Replacements in a minibinder against a Burkholderiales nucleotidyltransferase substrate binding protein

A proline at the end of a Pro-Gly-Pro loop marks this site on the target, a nucleotidyltransferase substrate binding protein from Burkholderiales. Helices bearing arginines and aspartates surround the loop, and a 63-residue minibinder meets them with two helices and the loop between. All structures and changes in binding described here are computed predictions, not measurements.

Target sequence: MTDRDRERLLQLCEVVEREVQQLRATDAYLFQRPFTAERVASLREDERGAESVDAFVARFGRLQDTLGDKLIPALLRWVGNAPGPMIDNLRLLEKWGWLQDAEGWLETRQLRNRLIHEYELDEDVLVDALNTAHQRVTLLISTAQRLVEETRRRLTPL

Starting binder: GRFRRLLRKLRDVYDAFVFDLRSAFGAYEEDGIPDEELEAWLRSVVENFVRRTLDVIEAYLAQ

The two are predicted to dock like this:
């Protein structure tokens, strides 16, 4: 493992931390009140509200993908493991105690995909999807922070 | 119904496959992983995709 690999991991940690802050801010703003069927219906007449929902979905997905696509594979390579499909990588990290609920991660990613592709959904379905995604924000952020911590611990010289 | 759920599950499998391809090729192009490492990673991605596809179809037929 080279100095280039070390620098890449440090850069990914900084990216993840920035994405955590962006998601946290958007989540706090958007979910000052929970979504109801009435609030979802009002989005058709509320461009700023609709843009805020789009930002939340994008930032949720971006953090999830940066972790799964970039940080996790790079961290696995650093500690001597060959990366594979995202679900296998997640299950390995769960086995090590570095993240919880690898299956829930997959479910949350599927939920994000539905929000992107099924924007013509029944209002009740959209309400449930948005509020469920909000409930998963804390787990996603804590996982991101744990993985950054594990990465930096392994990059600190002894 | 059942068929729409099948198609939704297959779409999830395809979305994961595309994501996994992107991750492997991204590491190759951006992080400079060796050819042998890319090949092993892609083999695992393809094998996982086939296995998950068949699992979804078999579960549908078992109901």
């Amino acid at each position: 493992m080279t100095d280039r690999d070390r620098e890449r991991l440090l850069q990914l940690c900084e990216v993840v931390e920035r994405e955590v802050q962006q998601l946290r801010a958007t989540d706090a703003y958007l979910f000052q009140r929970p979504f109801t069927a009435e609030r979802v219906a009002s989005l058709r007449e509320d461009e700023r509200g609709a843009e805020s929902v789009d930002a939340f979905v994008a930032r949720f997905g971006r953090l999830q993908d940066t972790l799964g696509d970039k940080l996790i594979p790079a961290l696995l390579r650093w500690v001597g493991n060959a990366p594979g499909p995202m679900i296998d990588n997640l299950r390995l990290l769960e086995k090590w105690g570095w993240l919880q609920d690898a299956e829930g991660w997959l479910e949350t990613r599927q939920l994000r995909n539905r929000l992107i592709h099924e924007y013509e959904l029944d209002e009740d379905v959209l309400v449930d999807a948005l509020n469920t995604a909000h409930q998963r924000v804390t787990l996603l952020i804590s996982t991101a922070q744990r993985l950054v911590e594990e990465t930096r611990r392994r990059l600190t010289p002894l | 119904g059942r068929f729409r759920r099948l198609l939704r599950k297959l779409r999830d499998v395809y979305d994961a496959f595309v994501f996994d391809l992107r991750s492997a090729f991204g590491a190759y192009e951006e992080d400079g992983i060796p050819d042998e490492e890319l090949e092993a990673w892609l083999r695992s991605v393809v094998e996982n995709f086939v296995r998950r596809t068949l699992d979804v179809i078999e579960a549908y037929l078992a109901q």

Every replacement is in the binder, and each variant is made from the running best and compared with it.

Variant 1. Ser23→Val, predicted affinity: sharply down. In the first helix, Ser23 rests against target Asp69 and hydrogen bonds to its side chain and backbone. With valine, no reliable binding pose emerges. A branched side chain with no hydroxyl probably fits poorly so close to a carboxylate. The starting design stays.

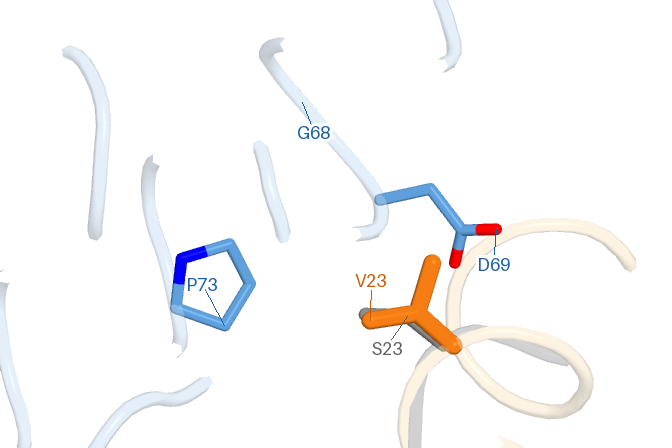
Ser23→Val overlaid on the earlier pose near target Gly68, Asp69 and Pro73, with the old side chain gray, the new one orange and target residues blue. Dashes in these pictures mark polar contacts in a single prediction; the description keeps to bonds found in a majority of the models.

Variant 2. In silico, Asp31→Trp + Ser44→Tyr should lower affinity for the target. Position 31, at the end of the first helix, trades a salt bridge with target Arg8 for packing against target Asp5, Arg8, Leu9 and Ala74. In the second helix, Ser44 only grazes the target loop, whereas tyrosine lies on its Gly84, Pro85 and Asp88 and hydrogen bonds to Asp88. The added contact may not repay the lost charge pair, but neither replacement is tested alone. Both are dropped.

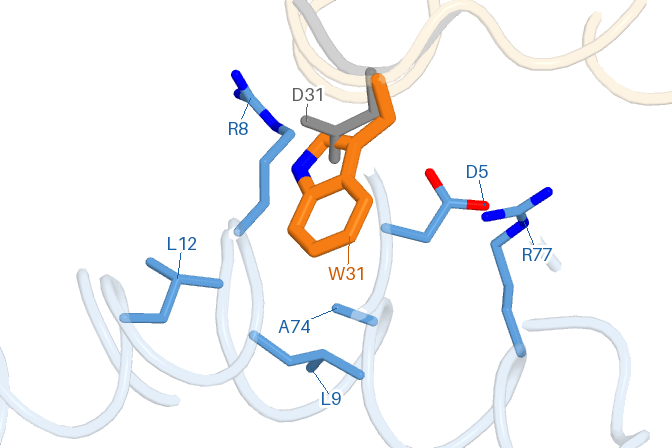
Asp31→Trp with target Asp5, Arg8, Leu9 and Ala74.

Variant 3. The Phe19→Asp variant's predicted affinity seems about the same as that of the running best. Phe19, in the first helix, covers target Asp65, Gly68, Asp69, Met86 and Arg109. Aspartate keeps only Arg109, now with a salt bridge, and adds a hydrogen bond to target Asn113, while binder Ser23 loses hydrogen bonds to target Asp69. The new polar contacts plausibly offset the losses. Phe19 stays.

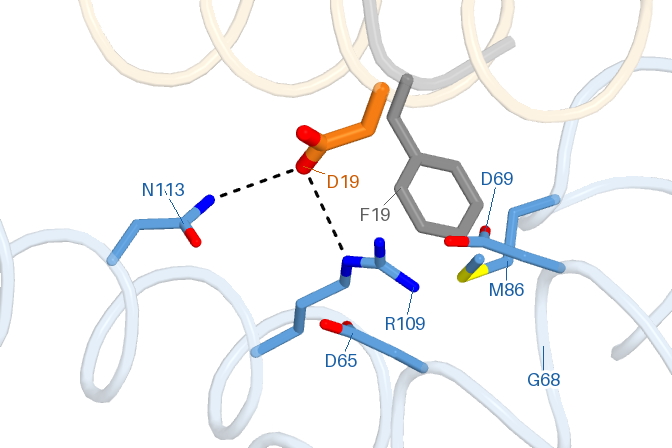
Phe19→Asp with target Asp65, Asp69, Met86, Arg109 and Asn113.

Variant 4. Arg22→Asn + Glu37→Pro, predicted affinity: far down. Arg22, in the first helix, forms salt bridges with target Asp65 and Asp69, but asparagine only brushes Asp69. Glu37, in the second helix, pairs with target Arg77, and proline makes no lasting contact. Binder Asp31 picks up Arg77, apparently without making up for the lost pairs. Neither replacement is kept.

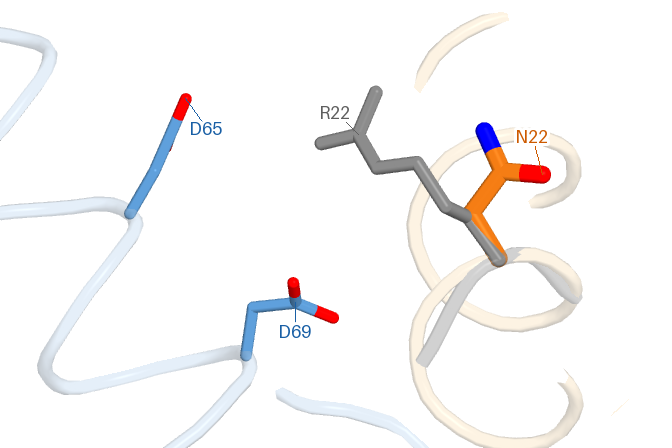
Arg22→Asn with target Asp65 and Asp69.

Variant 5. In silico, Phe19→Ile + Val45→Tyr should greatly lower affinity. The model cannot place this binder with confidence. Isoleucine offers neither the broad ring of phenylalanine nor the charge of aspartate, and tyrosine adds bulk where Val45, in the second helix, touches target Pro85. Either could be responsible, and both are discarded.

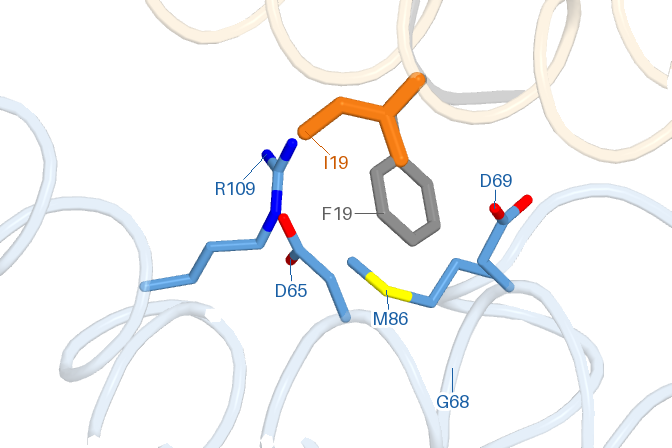
Phe19→Ile overlaid on the earlier pose, with target Asp65, Gly68, Asp69, Met86 and Arg109.

Variant 6. The Asp20→Ser + Trp41→His variant's computed affinity appears much lower than that of the running best. Both original residues hold the target loop. Asp20, in the first helix, touches target Pro85 and hydrogen bonds to the Met86 backbone. Trp41, in the second, lies on target Pro73, Pro83 and Gly84 and hydrogen bonds to the Gly84 backbone. The smaller side chains yield no dependable pose, perhaps because both holds loosen at once. The starting design remains the running best.

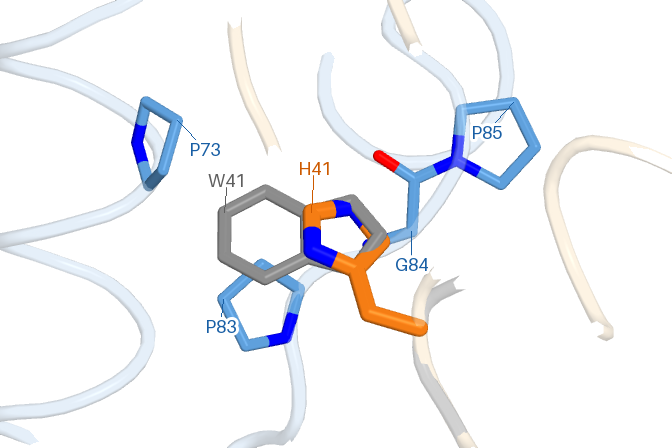
Trp41→His overlaid on the earlier pose, with target Pro73, Pro83, Gly84 and Pro85.

Variant 7. Ile33→Trp, predicted affinity: up. From the binder's loop, isoleucine reaches only target Arg77, while tryptophan spreads across target Pro73, Ala74, Arg77 and Pro83. Prolines and the flat end of an arginine are good partners for an aromatic ring, which likely explains the gain even though binder Glu30 loses its salt bridge with target Arg8. This becomes the running best.

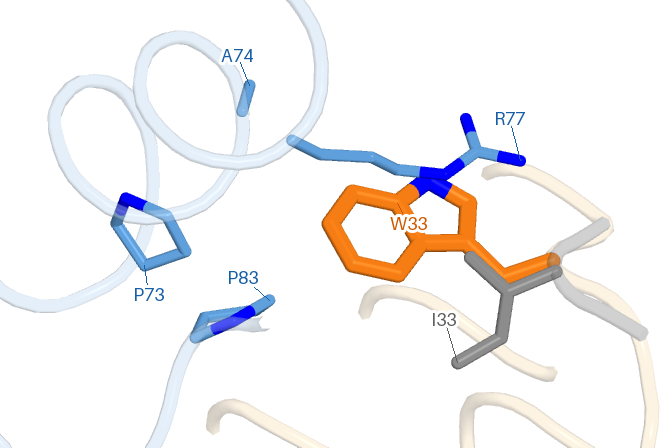
Ile33→Trp with target Pro73, Ala74, Arg77 and Pro83.

Variant 8. In silico, Ala16→Asp + Asn48→Ser should raise affinity. Ala16, in the first helix, scarcely reaches target Arg109; aspartate forms a salt bridge with it and hydrogen bonds to target Gln110. Position 48, in the second helix, rests on target Pro85 before and after, and binder Glu30 gains a salt bridge with target Lys70. The contacts point toward Asp16, though the pairing leaves the credit unresolved. Both replacements join Trp33 in the running best.

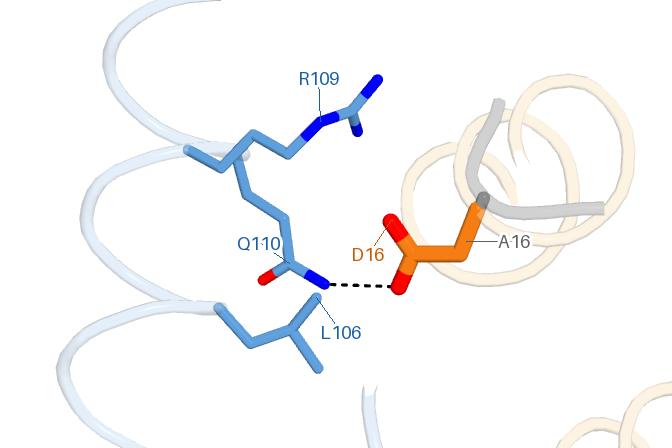
Ala16→Asp with target Leu106, Arg109 and Gln110.

Variant 9. Against the new running best, the Arg22→Phe + Glu37→Tyr variant's predicted affinity looks far lower. By now Arg22 only skims target Asp69, as does phenylalanine. Tyr37 lies against target Arg77, Ala82 and Pro83 but cannot form the salt bridge, and binder Ser23 loses its backbone hydrogen bond to target Asp69. Extra packing seems a poor substitute for the charge at 37, although Phe22 may contribute to the loss. Both are dropped.

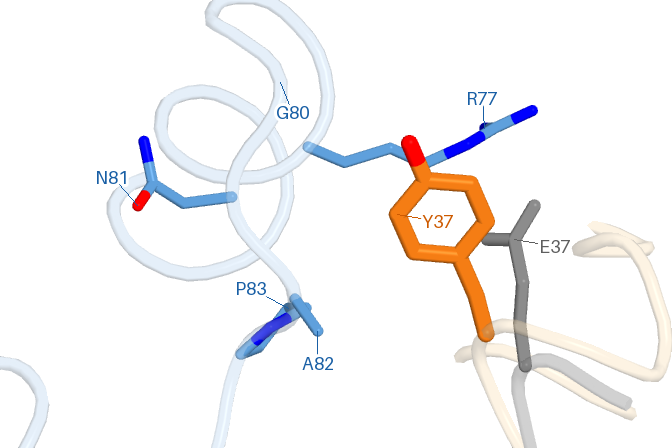
Glu37→Tyr with target Arg77, Ala82 and Pro83.

Variant 10. Trp33→Gln, predicted affinity: steeply down. Glutamine still touches target Arg77 and hydrogen bonds to it, but gives up target Ala74 and Pro83. Together with the isoleucine comparison, this suggests that broad nonpolar coverage matters more here than a hydrogen bond. Trp33 stays.

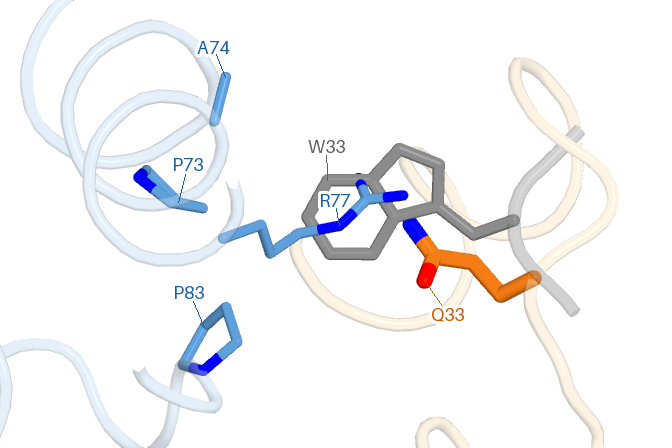
Trp33→Gln with target Pro73, Ala74, Arg77 and Pro83.

Variant 11. In silico, Val45→Tyr should lower affinity considerably. Tyrosine keeps valine's contact with target Pro85 and adds Gly84, so the contacts alone do not explain the loss. The ring may crowd the binder against the target loop. This replacement could also account for variant 5, leaving the effect of Ile19 unknown. Val45 stays.

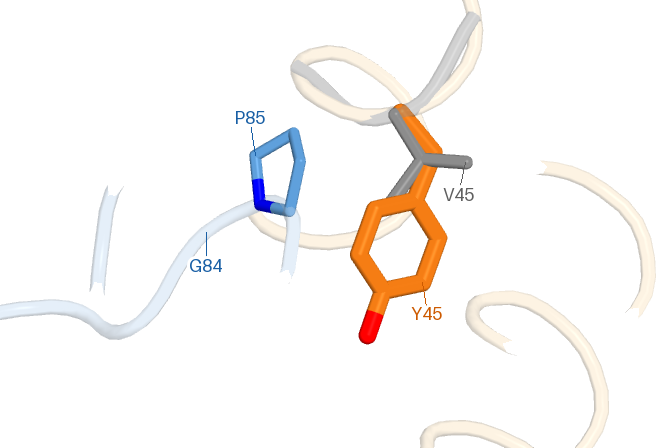
Val45→Tyr with target Gly84 and Pro85.

Variant 12. The Asp20→Gly + Ser48→Ala variant's modelled affinity seems much lower than that of the running best. The binder adopts a different pose, in which both positions leave target Pro85: Gly20 grazes target Asn81 and Ala48 touches target Val79. Glycine removes the carboxylate that bonds to the target's Met86 backbone and also tends to destabilize helices, making it the likelier, though unproven, cause. Neither is kept.

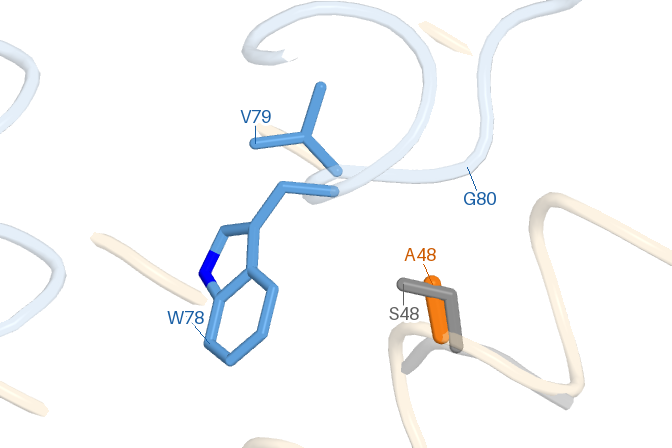
Ser48→Ala, with the old binder overlaid on the new pose beside target Trp78, Val79 and Gly80.

Variant 13. Asp16→Ile + Glu37→Lys, predicted affinity: far down. Ile16 touches target Met86 in place of the polar bonds to Arg109 and Gln110. Lys37 has no stable contact and is presumably repelled by target Arg77. Binder Asp15 takes over target Arg109, and binder Arg8 pairs with target Glu118, but binder Trp33 slips off target Ala74. The new pairs appear not to compensate, and the running best stands.

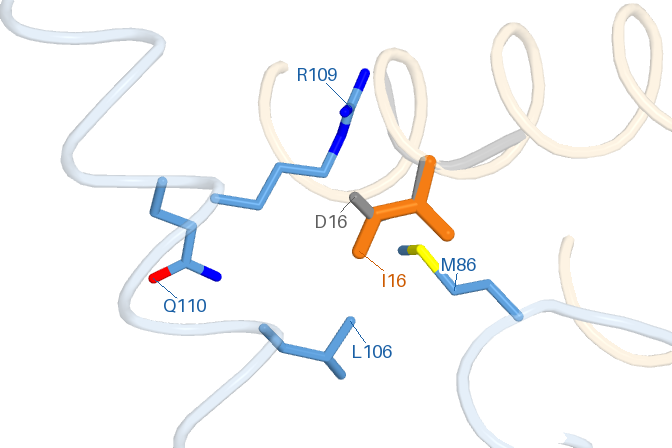
Asp16→Ile with target Met86, Leu106, Arg109 and Gln110.

Variant 14. In silico, Asp20→Met + Ser44→His should sharply lower affinity. No convincing pose is found. Methionine is a poor stand-in for a carboxylate accepting a backbone hydrogen bond from target Met86, and histidine adds bulk where Ser44 just skirts the target loop. Their effects cannot be separated, and both are discarded.

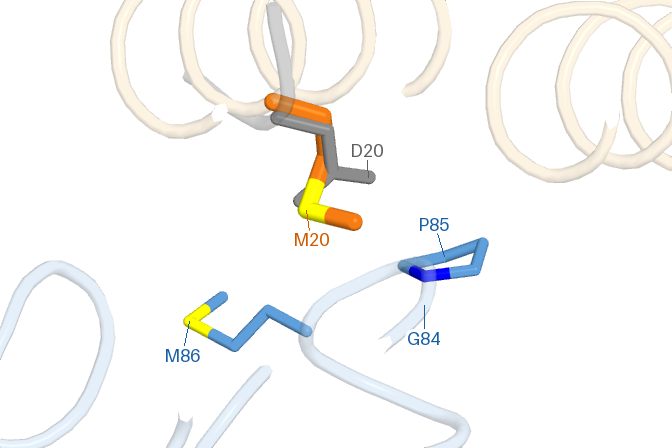
Asp20→Met overlaid on the earlier pose, with target Gly84, Pro85 and Met86.

Variant 15. The Asp12→Pro variant's computed affinity is seemingly about level with that of the running best. Both residues touch target Gln110 from the first helix. That contact apparently needs no charge, although proline inside a helix remains a folding risk. Asp12 stays.

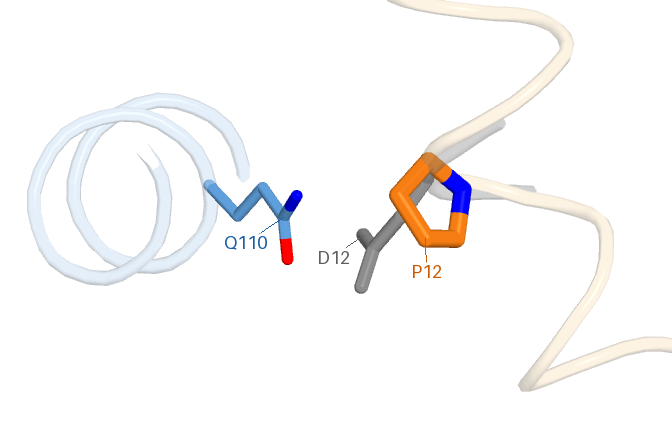
Asp12→Pro with target Gln110.

Variant 16. Val45→Ile + Arg51→Ile, predicted affinity: essentially flat. Ile45 touches target Pro85 more lightly than valine does, and position 51, farther along the second helix, makes no persistent target contact in either form. A modest aliphatic change at 45 seems tolerable where tyrosine is not. Neither is carried forward.

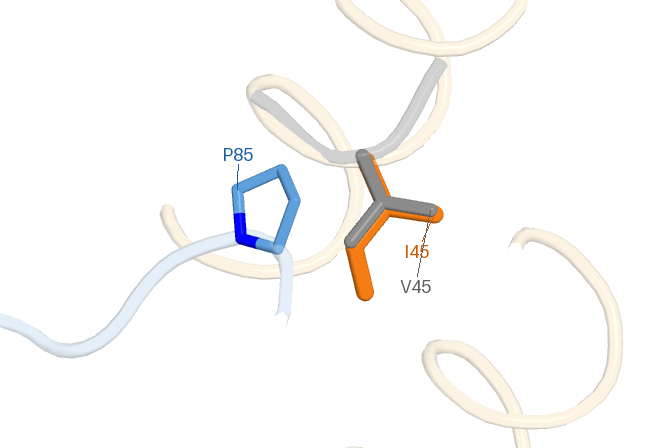
Val45→Ile with target Pro85.

Variant 17. In silico, Glu37→Gly should greatly lower affinity. The packing and salt bridge with target Arg77 both disappear. This single replacement shows that position 37 matters to the prediction in its own right. Glycine may also loosen the helix, but the lost charge pair is an explanation that fits proline, tyrosine and lysine as well. Glu37 stays.

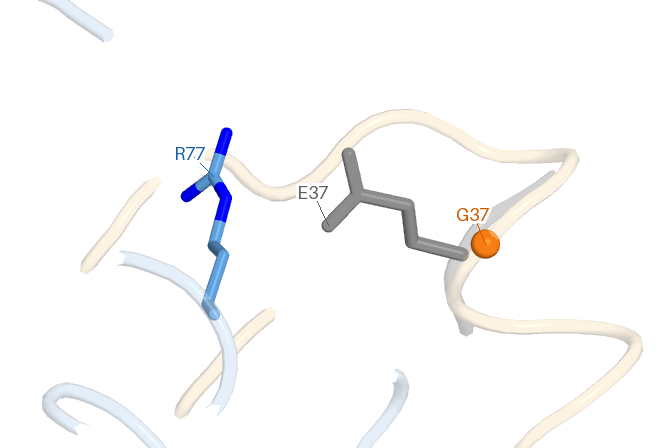
Glu37→Gly with target Arg77.

Variant 18. The Ser23→His + Glu37→Trp variant's predicted affinity appears far lower than that of the running best. The binder has no well-defined pose. Histidine puts a ring where serine sits close against target Asp69, and tryptophan removes the acidic partner of target Arg77. Earlier single replacements suggest either position could be enough to cause the loss. Both are dropped.

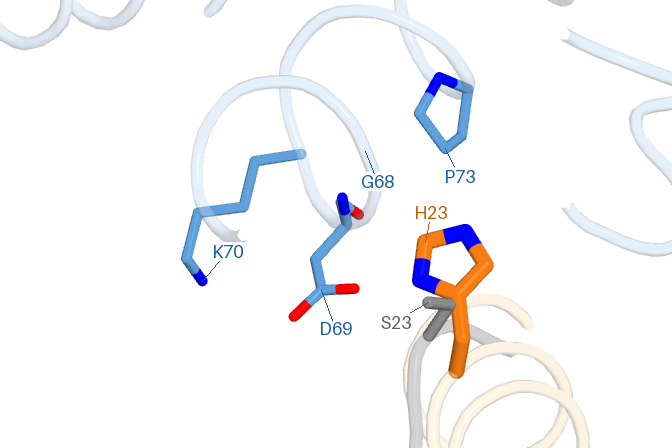
Ser23→His with target Gly68, Asp69, Lys70 and Pro73.

Variant 19. Phe19→Trp + Val45→Tyr, predicted affinity: sharply down. Trp19 keeps target Asp65 and Arg109 but loses Gly68, Asp69 and Met86, and binder Ser23 loses its backbone hydrogen bond to target Asp69. Tyr45 lies on target Gly84 and Pro85 and hydrogen bonds to the Gly84 backbone. Since Tyr45 is very costly alone, the share due to Trp19 is unknown. Neither is kept.

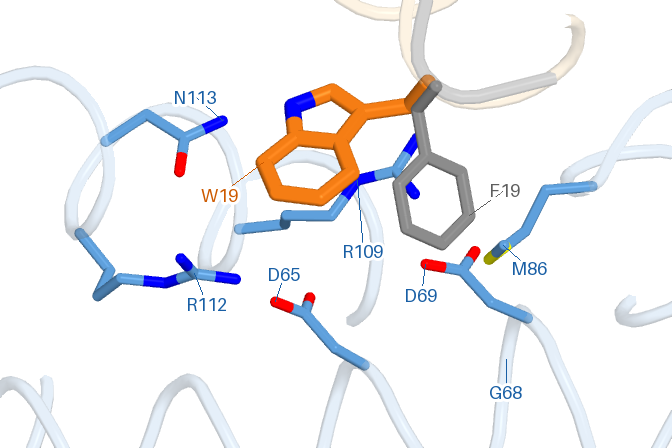
Phe19→Trp with target Asp65, Gly68, Asp69, Met86 and Arg109.

The overall best is variant 8, which carries Ala16→Asp + Ile33→Trp + Asn48→Ser. It is predicted to bind far better than the starting design, with a confidently modelled interface.

Final binder: GRFRRLLRKLRDVYDDFVFDLRSAFGAYEEDGWPDEELEAWLRSVVESFVRRTLDVIEAYLAQ

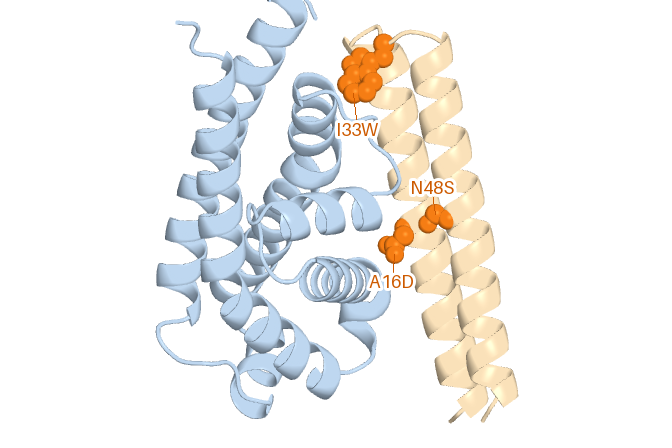
The final complex, with the target pale blue, the binder pale orange and the side chains that differ from the start as orange spheres.

For this target, the predictions favor aromatic cover over the proline-rich patch and acidic partners for its arginines. The clearest preferences are at binder position 33, for a tryptophan spanning target Ala74, Arg77 and Pro83, and at 37, for a glutamate paired with that same arginine. Position 23 favors a small polar serine against target Asp69, and 45 a compact aliphatic residue on target Pro85. Binder Asp16 at target Arg109, Asp31 at target Arg8, and Asp20 and Trp41 on the target loop's backbone also look worth keeping, though each is changed only alongside another residue. Position 19 accepts either phenylalanine packing or an aspartate salt bridge, and 12 and 51 appear permissive.

The predictions argue against removing the acids at 20 and 37, giving up the ring at 33, or adding bulk at 23 and, probably, 44. They also disfavor tyrosine at 45, where touching more of the target still gives weaker predicted binding.